# Shaping an antibody against an anti-sigma F factor antagonist

The starting design is an antibody Fv set against the helices and loops of the anti-sigma F factor antagonist from Bacillota. Every structure and binding outcome here comes from computation, not measurement.

Target: MLLETEKVDNSLIVKIKGELDLLTAETFRNLVERAITAEKAQHLILDLEHVDFIDSSGLGVILGRYRRIREQGGNMAIVGVKPHVKRVLELAGILGIVKVYHQTEQALQEVN

Starting design: VH: QVQLQQSDAELVKPGASVKISCKASGYDFKYFPIHWVKQKPEQGLEWIGYILAYRDEIKYNEKFKGKATLTADKSSSTAYMQLNSLTSEDSAVYFCKMDITQYWGQGTTLTVSS VL: DIVMTQSQKFMSTSLGNRVSVTCKASQNIDEFLAWFQQKPGQSPKTLIYSADFRYSGVPDRFTGSGSGTDFTLTINNVQSEDLAEYFCQQFYGGTWTFGGGTKLEIK

A model of the two together, with the target as the first chain:
């Protein structure tokens, strides 16, 4: 799993390459938290374009990042999700809480 | 609609083997781990293991290695659990559970009796 | 193995009351805890995921709370259909373990 980060205004964009599962969940949590703190980001955008798989551990850490952002008054969005990953998020009920957009530009506008 | 349909109850003799099926429907089977869980009457549950067809991945609870064998058939969207060398301690209800979702299979009752 | 303990095996209450089912983990499991319900003669149904996230279709009178080692499922305004056994489950570290269950009776 590889993470790339970019700050745009008050938003942190996190691009994930690989899988979000029991093997990667703790690393993902730690790296994202360090980036939010270091960049003093208010909002979070997860770019899942290169994520092929999410299990229950991966979903748990996504929800954990959502709680973390909401506690500081920020917003969270997801972009670039593949159809089968979007289906996982749908069946988990996440789409009622975290908005999914096709492109980062839309998400940047909507979280601010 | 997501559904997990398990095979019918089994009555078998000690020392036999049994193969329980769990047919998934309502979405793409291979992307969700299928877990297997044992429940004895008036007891809690024990996790047996999971199978993930997407990458041919299987994980067992150490207590069930050698007892249980998990397989899957992507073309029929069906997971299987074979239980070997059955004893009365294997009498239980066995559930399949699709990871992520709130749904469980309906359970398969196994009775091992001489 | 991570041991999940539900210290109350039985609870009894009246319709409309509030009840709390507790679950304790033998080590920190962060928020990696689920709650599920099993009604007599039925298959289980997961209610709460990741400590406090309620699945779609689960009544909002069910709420989950806690993190680390101490977790609670709260049922507000208990209804007759809530007669069931409630289990906690951890999914931290790649294996699953379950609490022993708490049977809720309704007078």

Numbering runs sequentially along each chain. Heavy-chain CDR-H2 meets target F53 and the acids E19 and D21. CDR-H1 lies against target H84, R87, V88 and L91, while CDR-H3 reaches D55 and S56. Light-chain CDR-L2 covers target L63, R67, A92 and I97.

Each mutant is compared with the parent, meaning the best design so far.

## Light-chain G93→N

Q: Does light-chain G93→N loosen the hold on the target?

A: No, the predicted hold becomes firmer. This CDR-L3 glycine has no steady contact, and asparagine only grazes target L22. Elsewhere, heavy-chain D99 no longer sits close to the like-charged target D55, which may help, although heavy-chain P33 loses target F53 and light-chain F53 loses target A92. The mutant becomes the parent.

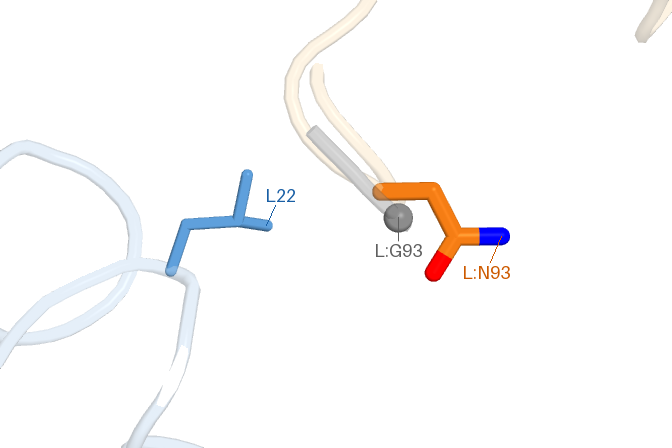
Light-chain G93→N near target L22, with the old side chain gray, the new one orange and target residues blue. These views use one predicted model apiece and draw its polar contacts as dashes; a bond that most other predictions lack is treated as absent in the text.

## Heavy-chain L52→M

Q: Say we introduce heavy-chain L52→M. Gain, loss, or no real change?

A: A predicted loss. Methionine rests on target F53 as leucine does, but neighbouring heavy-chain Y54 loses its contact with that ring. Leucine's shape may fit this CDR-H2 cluster better, and it stays.

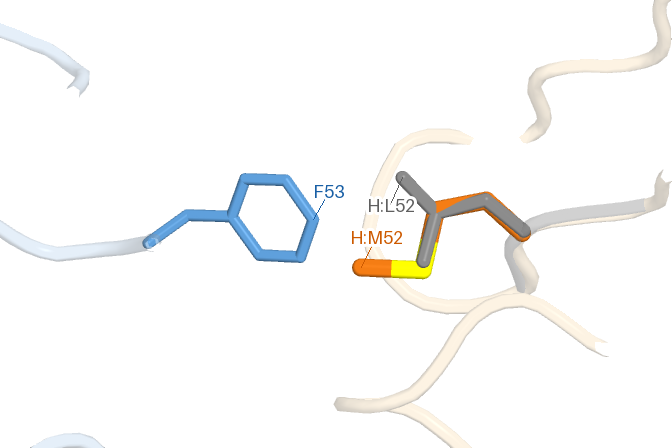
Heavy-chain L52→M beside target F53.

## Heavy-chain I100→K and light-chain D30→L

Q: Were the binder to carry heavy-chain I100→K and light-chain D30→L, how would it fare?

A: Worse than the parent, by prediction. In CDR-H3, lysine keeps target D55 and V88, adds L59 and a hydrogen bond to the I54 backbone, and gives up S56 and A92. In CDR-L1, leucine forfeits the salt bridge to target R29. Either a charge in partly greasy surroundings or the lost bridge could be responsible. Neither replacement is kept.

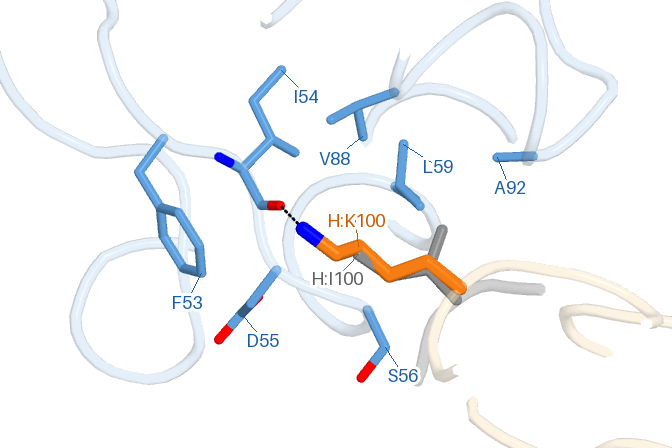
Heavy-chain I100→K among target I54, D55, S56, L59, V88 and A92.

## Heavy-chain D99→E and I100→L

Q: Is the mutant with heavy-chain D99→E and I100→L a gain, a loss, or neutral?

A: A predicted gain. Aspartate already hydrogen-bonds to target S56; the longer glutamate also bonds to its backbone and nestles against it, despite nearing the acidic D55. Leucine keeps target D55 and S56 and trades V88 and A92 for L59. Light-chain S50 also gains a backbone hydrogen bond with target R67. The fuller grip on S56 may help, but the replacements are not separated. Both go forward.

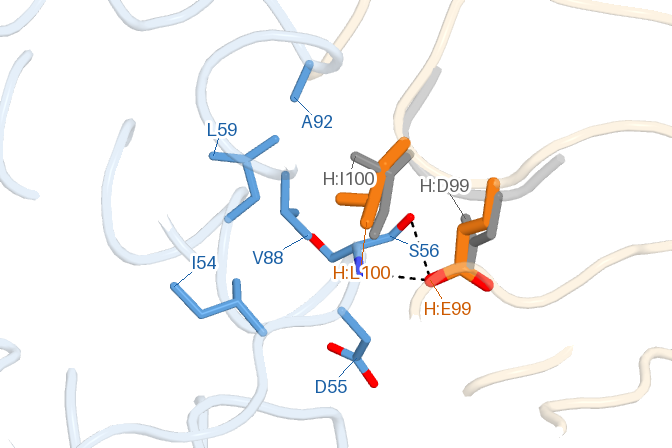
Heavy-chain D99→E and I100→L around target D55, S56 and L59.

## Heavy-chain L100→S and light-chain F53→I

Q: Do heavy-chain L100→S and light-chain F53→I help or hurt?

A: They are predicted to help. Leucine presses on target D55, S56 and L59, whereas serine merely brushes S56, L59, L91 and A92. In CDR-L2, isoleucine keeps the hydrophobic target L63 and I97 but lets go of Y66. Heavy-chain F32 picks up target R87, while heavy-chain Y27 leaves L91. Smaller side chains may let the surfaces settle together, though the contacts offer no clear explanation. Both join the parent.

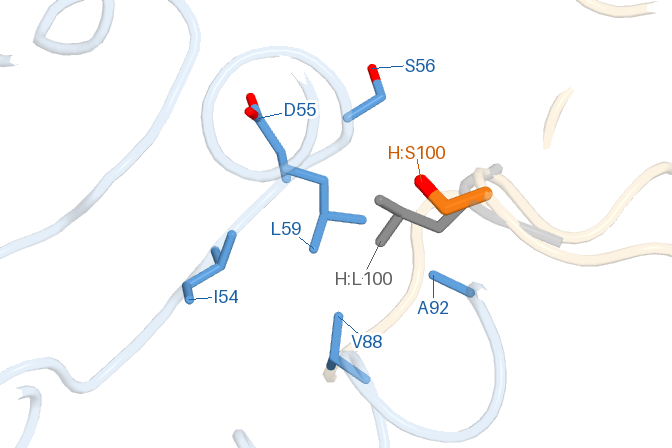
Heavy-chain L100→S near target D55, S56, L59 and A92.

## Light-chain F32→L and F91→Y

Q: Does the mutant with light-chain F32→L and F91→Y retain less affinity than the parent?

A: No, predicted affinity is about the same. In CDR-L1, leucine only skims target G60, where phenylalanine lies snugly. In CDR-L3, either ring meets target S56. Hydrogen bonds appear from heavy-chain S100 and light-chain Y49 to the backbones of target S56 and A92 respectively, without net benefit. The parent stands.

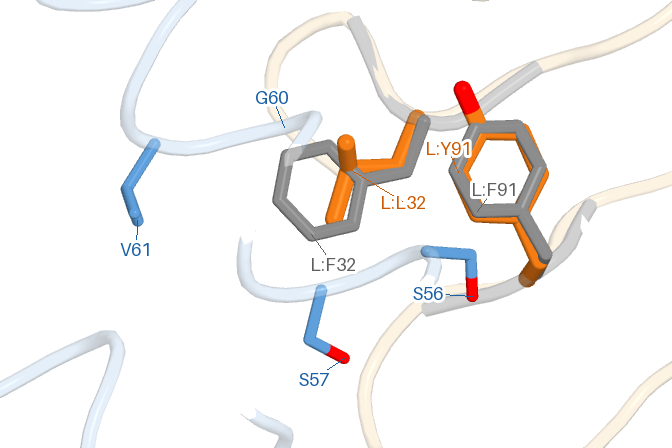
Light-chain F32→L and F91→Y facing target S56, S57, G60 and V61.

## Light-chain Y49→P

Q: Does light-chain Y49→P weaken the hold on the target?

A: Yes, the modelled hold is reduced. This framework tyrosine leans on target L63, and proline makes no steady contact. Light-chain S50 also loses a hydrogen bond to target R67, and heavy-chain F32 loses R87. Proline seems to offer nothing in exchange and may strain the backbone just before CDR-L2. Tyrosine stays.

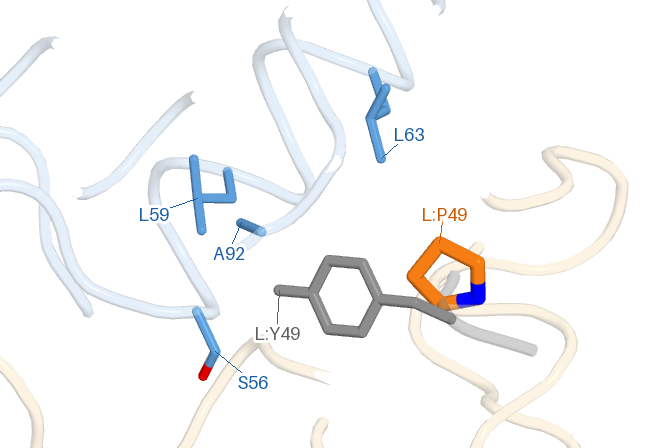
Light-chain Y49→P near target S56, L59, L63 and A92.

## Light-chain Y49→D

Q: Suppose we make light-chain Y49→D. Gain, loss, or no real change?

A: A loss, as computed. Aspartate likewise finds no steady partner, and the same contacts with target L63, R67 and R87 disappear. An unpaired charge is probably a poor match for this hydrophobic patch. The replacement is dropped.

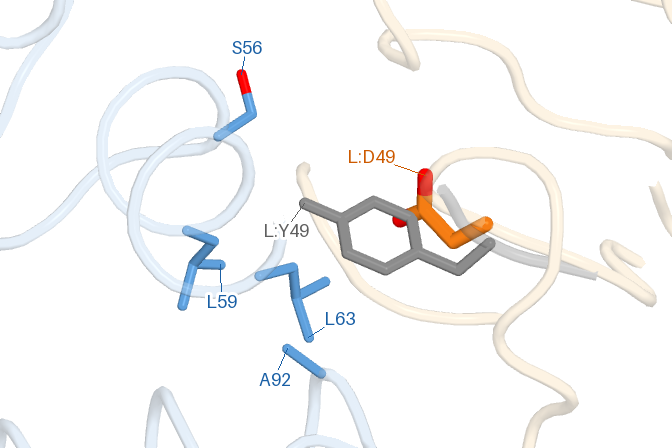
Light-chain Y49→D near target S56, L59, L63 and A92.

## Light-chain S50→T and Y55→F

Q: With light-chain S50→T and Y55→F, how would the binder compare with the parent?

A: It is expected to be on par. Threonine preserves serine's hydrogen bonds to target R67 and adds contact with L63, which light-chain I53 loses. Phenylalanine covers target A92 as tyrosine does. Both CDR-L2 replacements appear to conserve the useful chemistry, but neither is adopted.

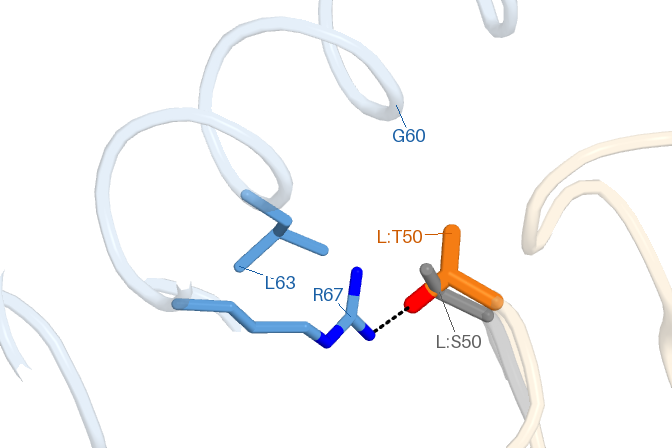
Light-chain S50→T beside target G60, L63 and R67.

## Light-chain F32→N

Q: Would you label light-chain F32→N a gain, a loss, or neutral?

A: Neutral, by prediction. Asparagine hardly reaches target G60. Light-chain E31 gains a salt bridge to target R67, while light-chain F91 loses S56. As with leucine, giving up the ring seems tolerable, perhaps because other contacts compensate. The parent is unchanged.

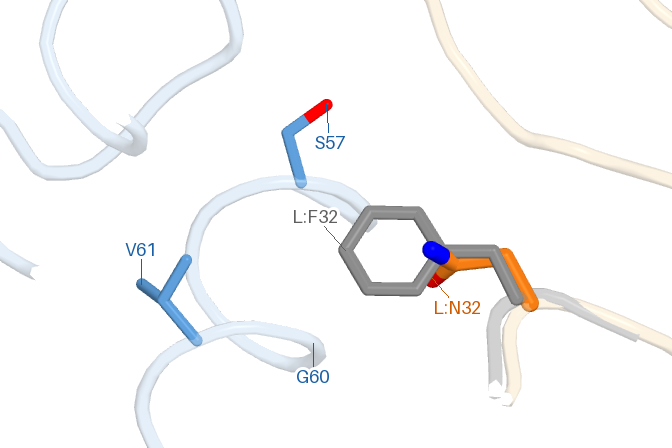
Light-chain F32→N facing target S57, G60 and V61.

## Heavy-chain F32→L and Y54→K

Q: Do heavy-chain F32→L and Y54→K help or hurt?

A: They hurt greatly in the prediction. The CDR-H1 phenylalanine spans target R87, V88 and L91, but leucine reaches only V88. Lysine loses tyrosine's contact with target F53. Two broad aromatic surfaces go at once, so either could account for the drop. Both replacements are discarded.

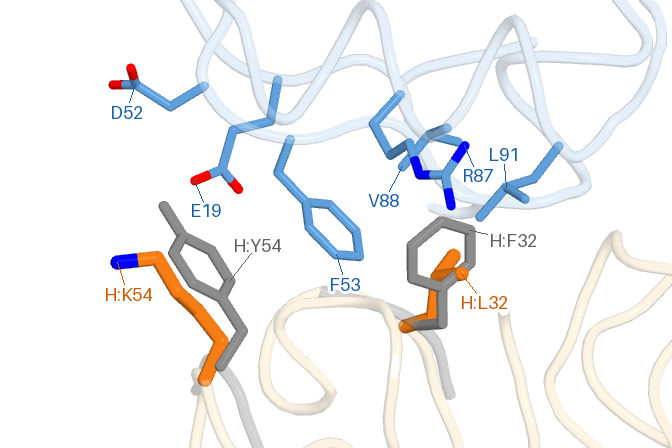
Heavy-chain F32→L and Y54→K with target F53, R87, V88 and L91.

## Heavy-chain Y54→F and light-chain Y55→D

Q: Does the mutant with heavy-chain Y54→F and light-chain Y55→D retain less affinity?

A: Yes, predicted affinity is far lower. Phenylalanine still meets target F53, but aspartate abandons A92. Heavy-chain F32 also loses target R87, and light-chain I53 loses L63. Putting a charge where a ring covered alanine is a plausible cause, though the missing heavy-chain hydroxyl could matter too. Both tyrosines stay.

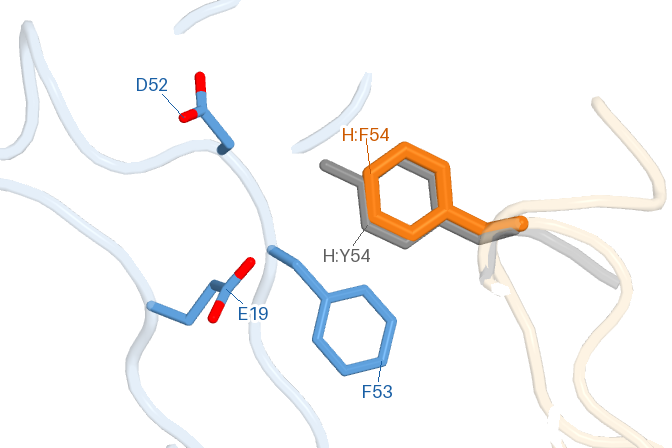
Heavy-chain Y54→F near target E19, D52 and F53.

## Heavy-chain Y54→V and light-chain I53→P

Q: Do heavy-chain Y54→V and light-chain I53→P reduce the hold on the target?

A: Yes, the computed hold is much reduced. Valine falls short of target F53. Proline keeps target L63 and I97, yet light-chain E31 loses its contact with R67 and light-chain S50 loses a hydrogen bond to it, possibly because CDR-L2 shifts. The two effects cannot be disentangled, and the parent remains.

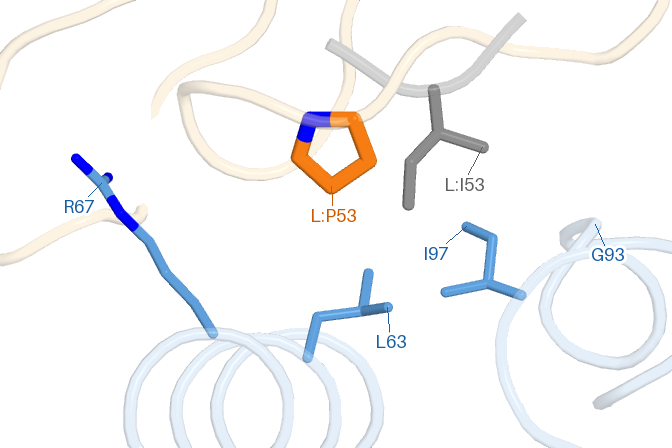
Light-chain I53→P among target L63, R67, G93 and I97.

## Heavy-chain R55→G and light-chain I53→V

Q: Say we build in heavy-chain R55→G and light-chain I53→V. Gain, loss, or no real change?

A: A large predicted loss. Arginine forms salt bridges with target E19 and D21 and lies against F53; glycine does none of this. Valine preserves the contacts with target L63 and I97. The missing arginine is therefore the likelier cause, although it is not tested alone. Neither replacement goes forward.

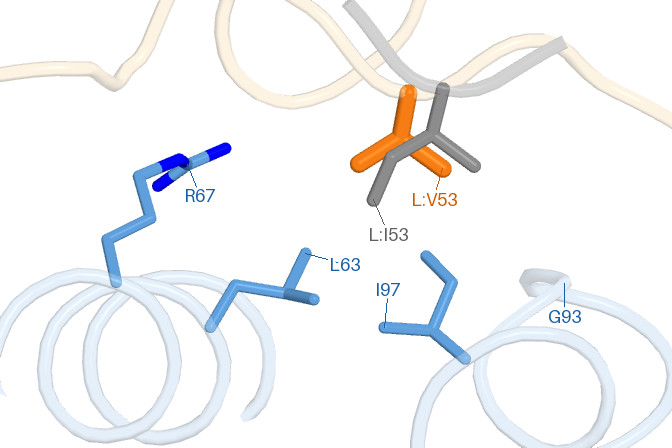
Light-chain I53→V among target L63, R67, G93 and I97.

## Heavy-chain Y31→W and light-chain Y49→N

Q: Were the binder to carry heavy-chain Y31→W and light-chain Y49→N, how would it fare?

A: About level with the parent, as modelled. Tryptophan takes over tyrosine's CDR-H1 contact with target H84. Like proline and aspartate, asparagine loses target L63, and light-chain S50 loses a bond to R67. But asparagine hydrogen-bonds to the target A92 backbone, while light-chain I53 and Y55 gain target G93 and L91 respectively. These contacts, or the tryptophan, may compensate. The parent is retained.

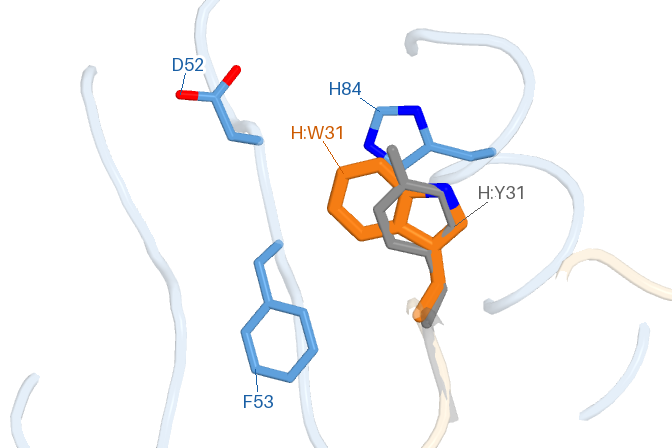
Heavy-chain Y31→W near target D52, F53 and H84.

## Heavy-chain L52→F and light-chain F91→Y

Q: Is the mutant with heavy-chain L52→F and light-chain F91→Y a gain, a loss, or neutral?

A: A large loss, by prediction. Phenylalanine touches target F53, but heavy-chain Y54 and R55 both lose that ring. Tyrosine keeps target S56, and the backbone hydrogen bonds seen with it earlier return. Since that earlier mutant is neutral and methionine also displaces Y54, crowding at heavy-chain 52 is the likelier explanation. Neither replacement is kept.

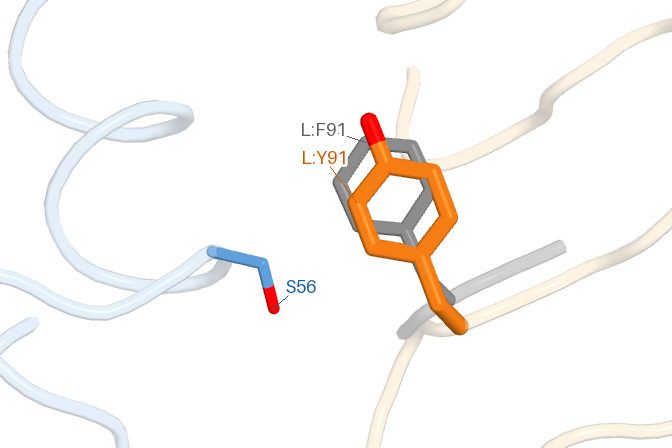
Light-chain F91→Y beside target S56.

## Heavy-chain G26→A and E99→D

Q: Do heavy-chain G26→A and E99→D help or hurt?

A: They are predicted to hurt. Alanine loses glycine's backbone hydrogen bond to target R87, perhaps by restricting CDR-H1, and heavy-chain F32 loses R87 too. Aspartate keeps the hydrogen bonds to target S56 but no longer fits closely against it. Either replacement could be responsible, and both are set aside.

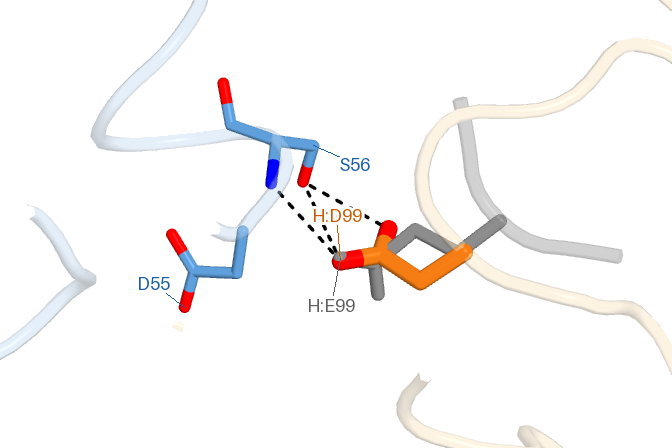
Heavy-chain E99→D beside target D55 and S56.

## What this target wants from a binder

The best design carries heavy-chain D99→E and I100→S with light-chain G93→N and F53→I. It is predicted to bind far better than the start, with a confidently modelled interface.

Final design: VH: QVQLQQSDAELVKPGASVKISCKASGYDFKYFPIHWVKQKPEQGLEWIGYILAYRDEIKYNEKFKGKATLTADKSSSTAYMQLNSLTSEDSAVYFCKMESTQYWGQGTTLTVSS VL: DIVMTQSQKFMSTSLGNRVSVTCKASQNIDEFLAWFQQKPGQSPKTLIYSADIRYSGVPDRFTGSGSGTDFTLTINNVQSEDLAEYFCQQFYNGTWTFGGGTKLEIK

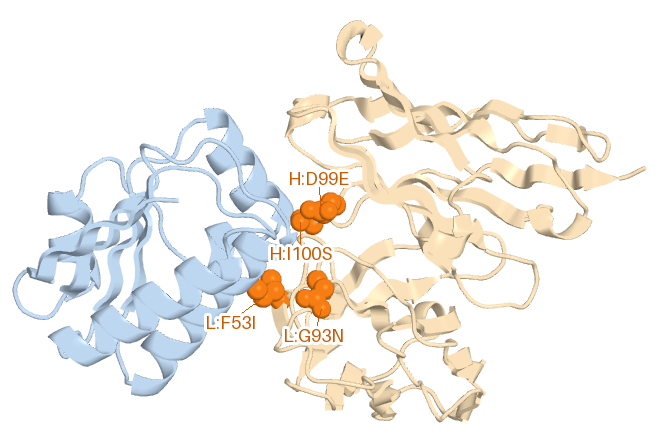
The whole final complex, with the target pale blue, the binder pale orange and side chains that differ from the start as orange spheres.

Around target F53, the predictions favor heavy-chain L52, Y54 and R55 together, with the arginine pairing with target E19 and D21. They favor heavy-chain G26 and aromatic F32 at the helix bearing target R87, V88 and L91. At target S56, they favor hydrogen-bonding heavy-chain E99 beside a small S100. Much of this evidence comes from paired replacements, so individual credit is uncertain.

On the light chain, the predictions favor hydrophobic I53 over target L63 and I97, a ring at 55 over A92, and a small hydroxyl side chain at 50 with acidic D52 to hold R67. N93 is favored despite little direct contact, while light-chain 32 tolerates smaller residues.

The predictions argue against methionine or phenylalanine at heavy-chain 52, proline or aspartate at light-chain 49, and designs that remove the heavy-chain arginine or put charges in place of the rings covering this target's hydrophobic patches.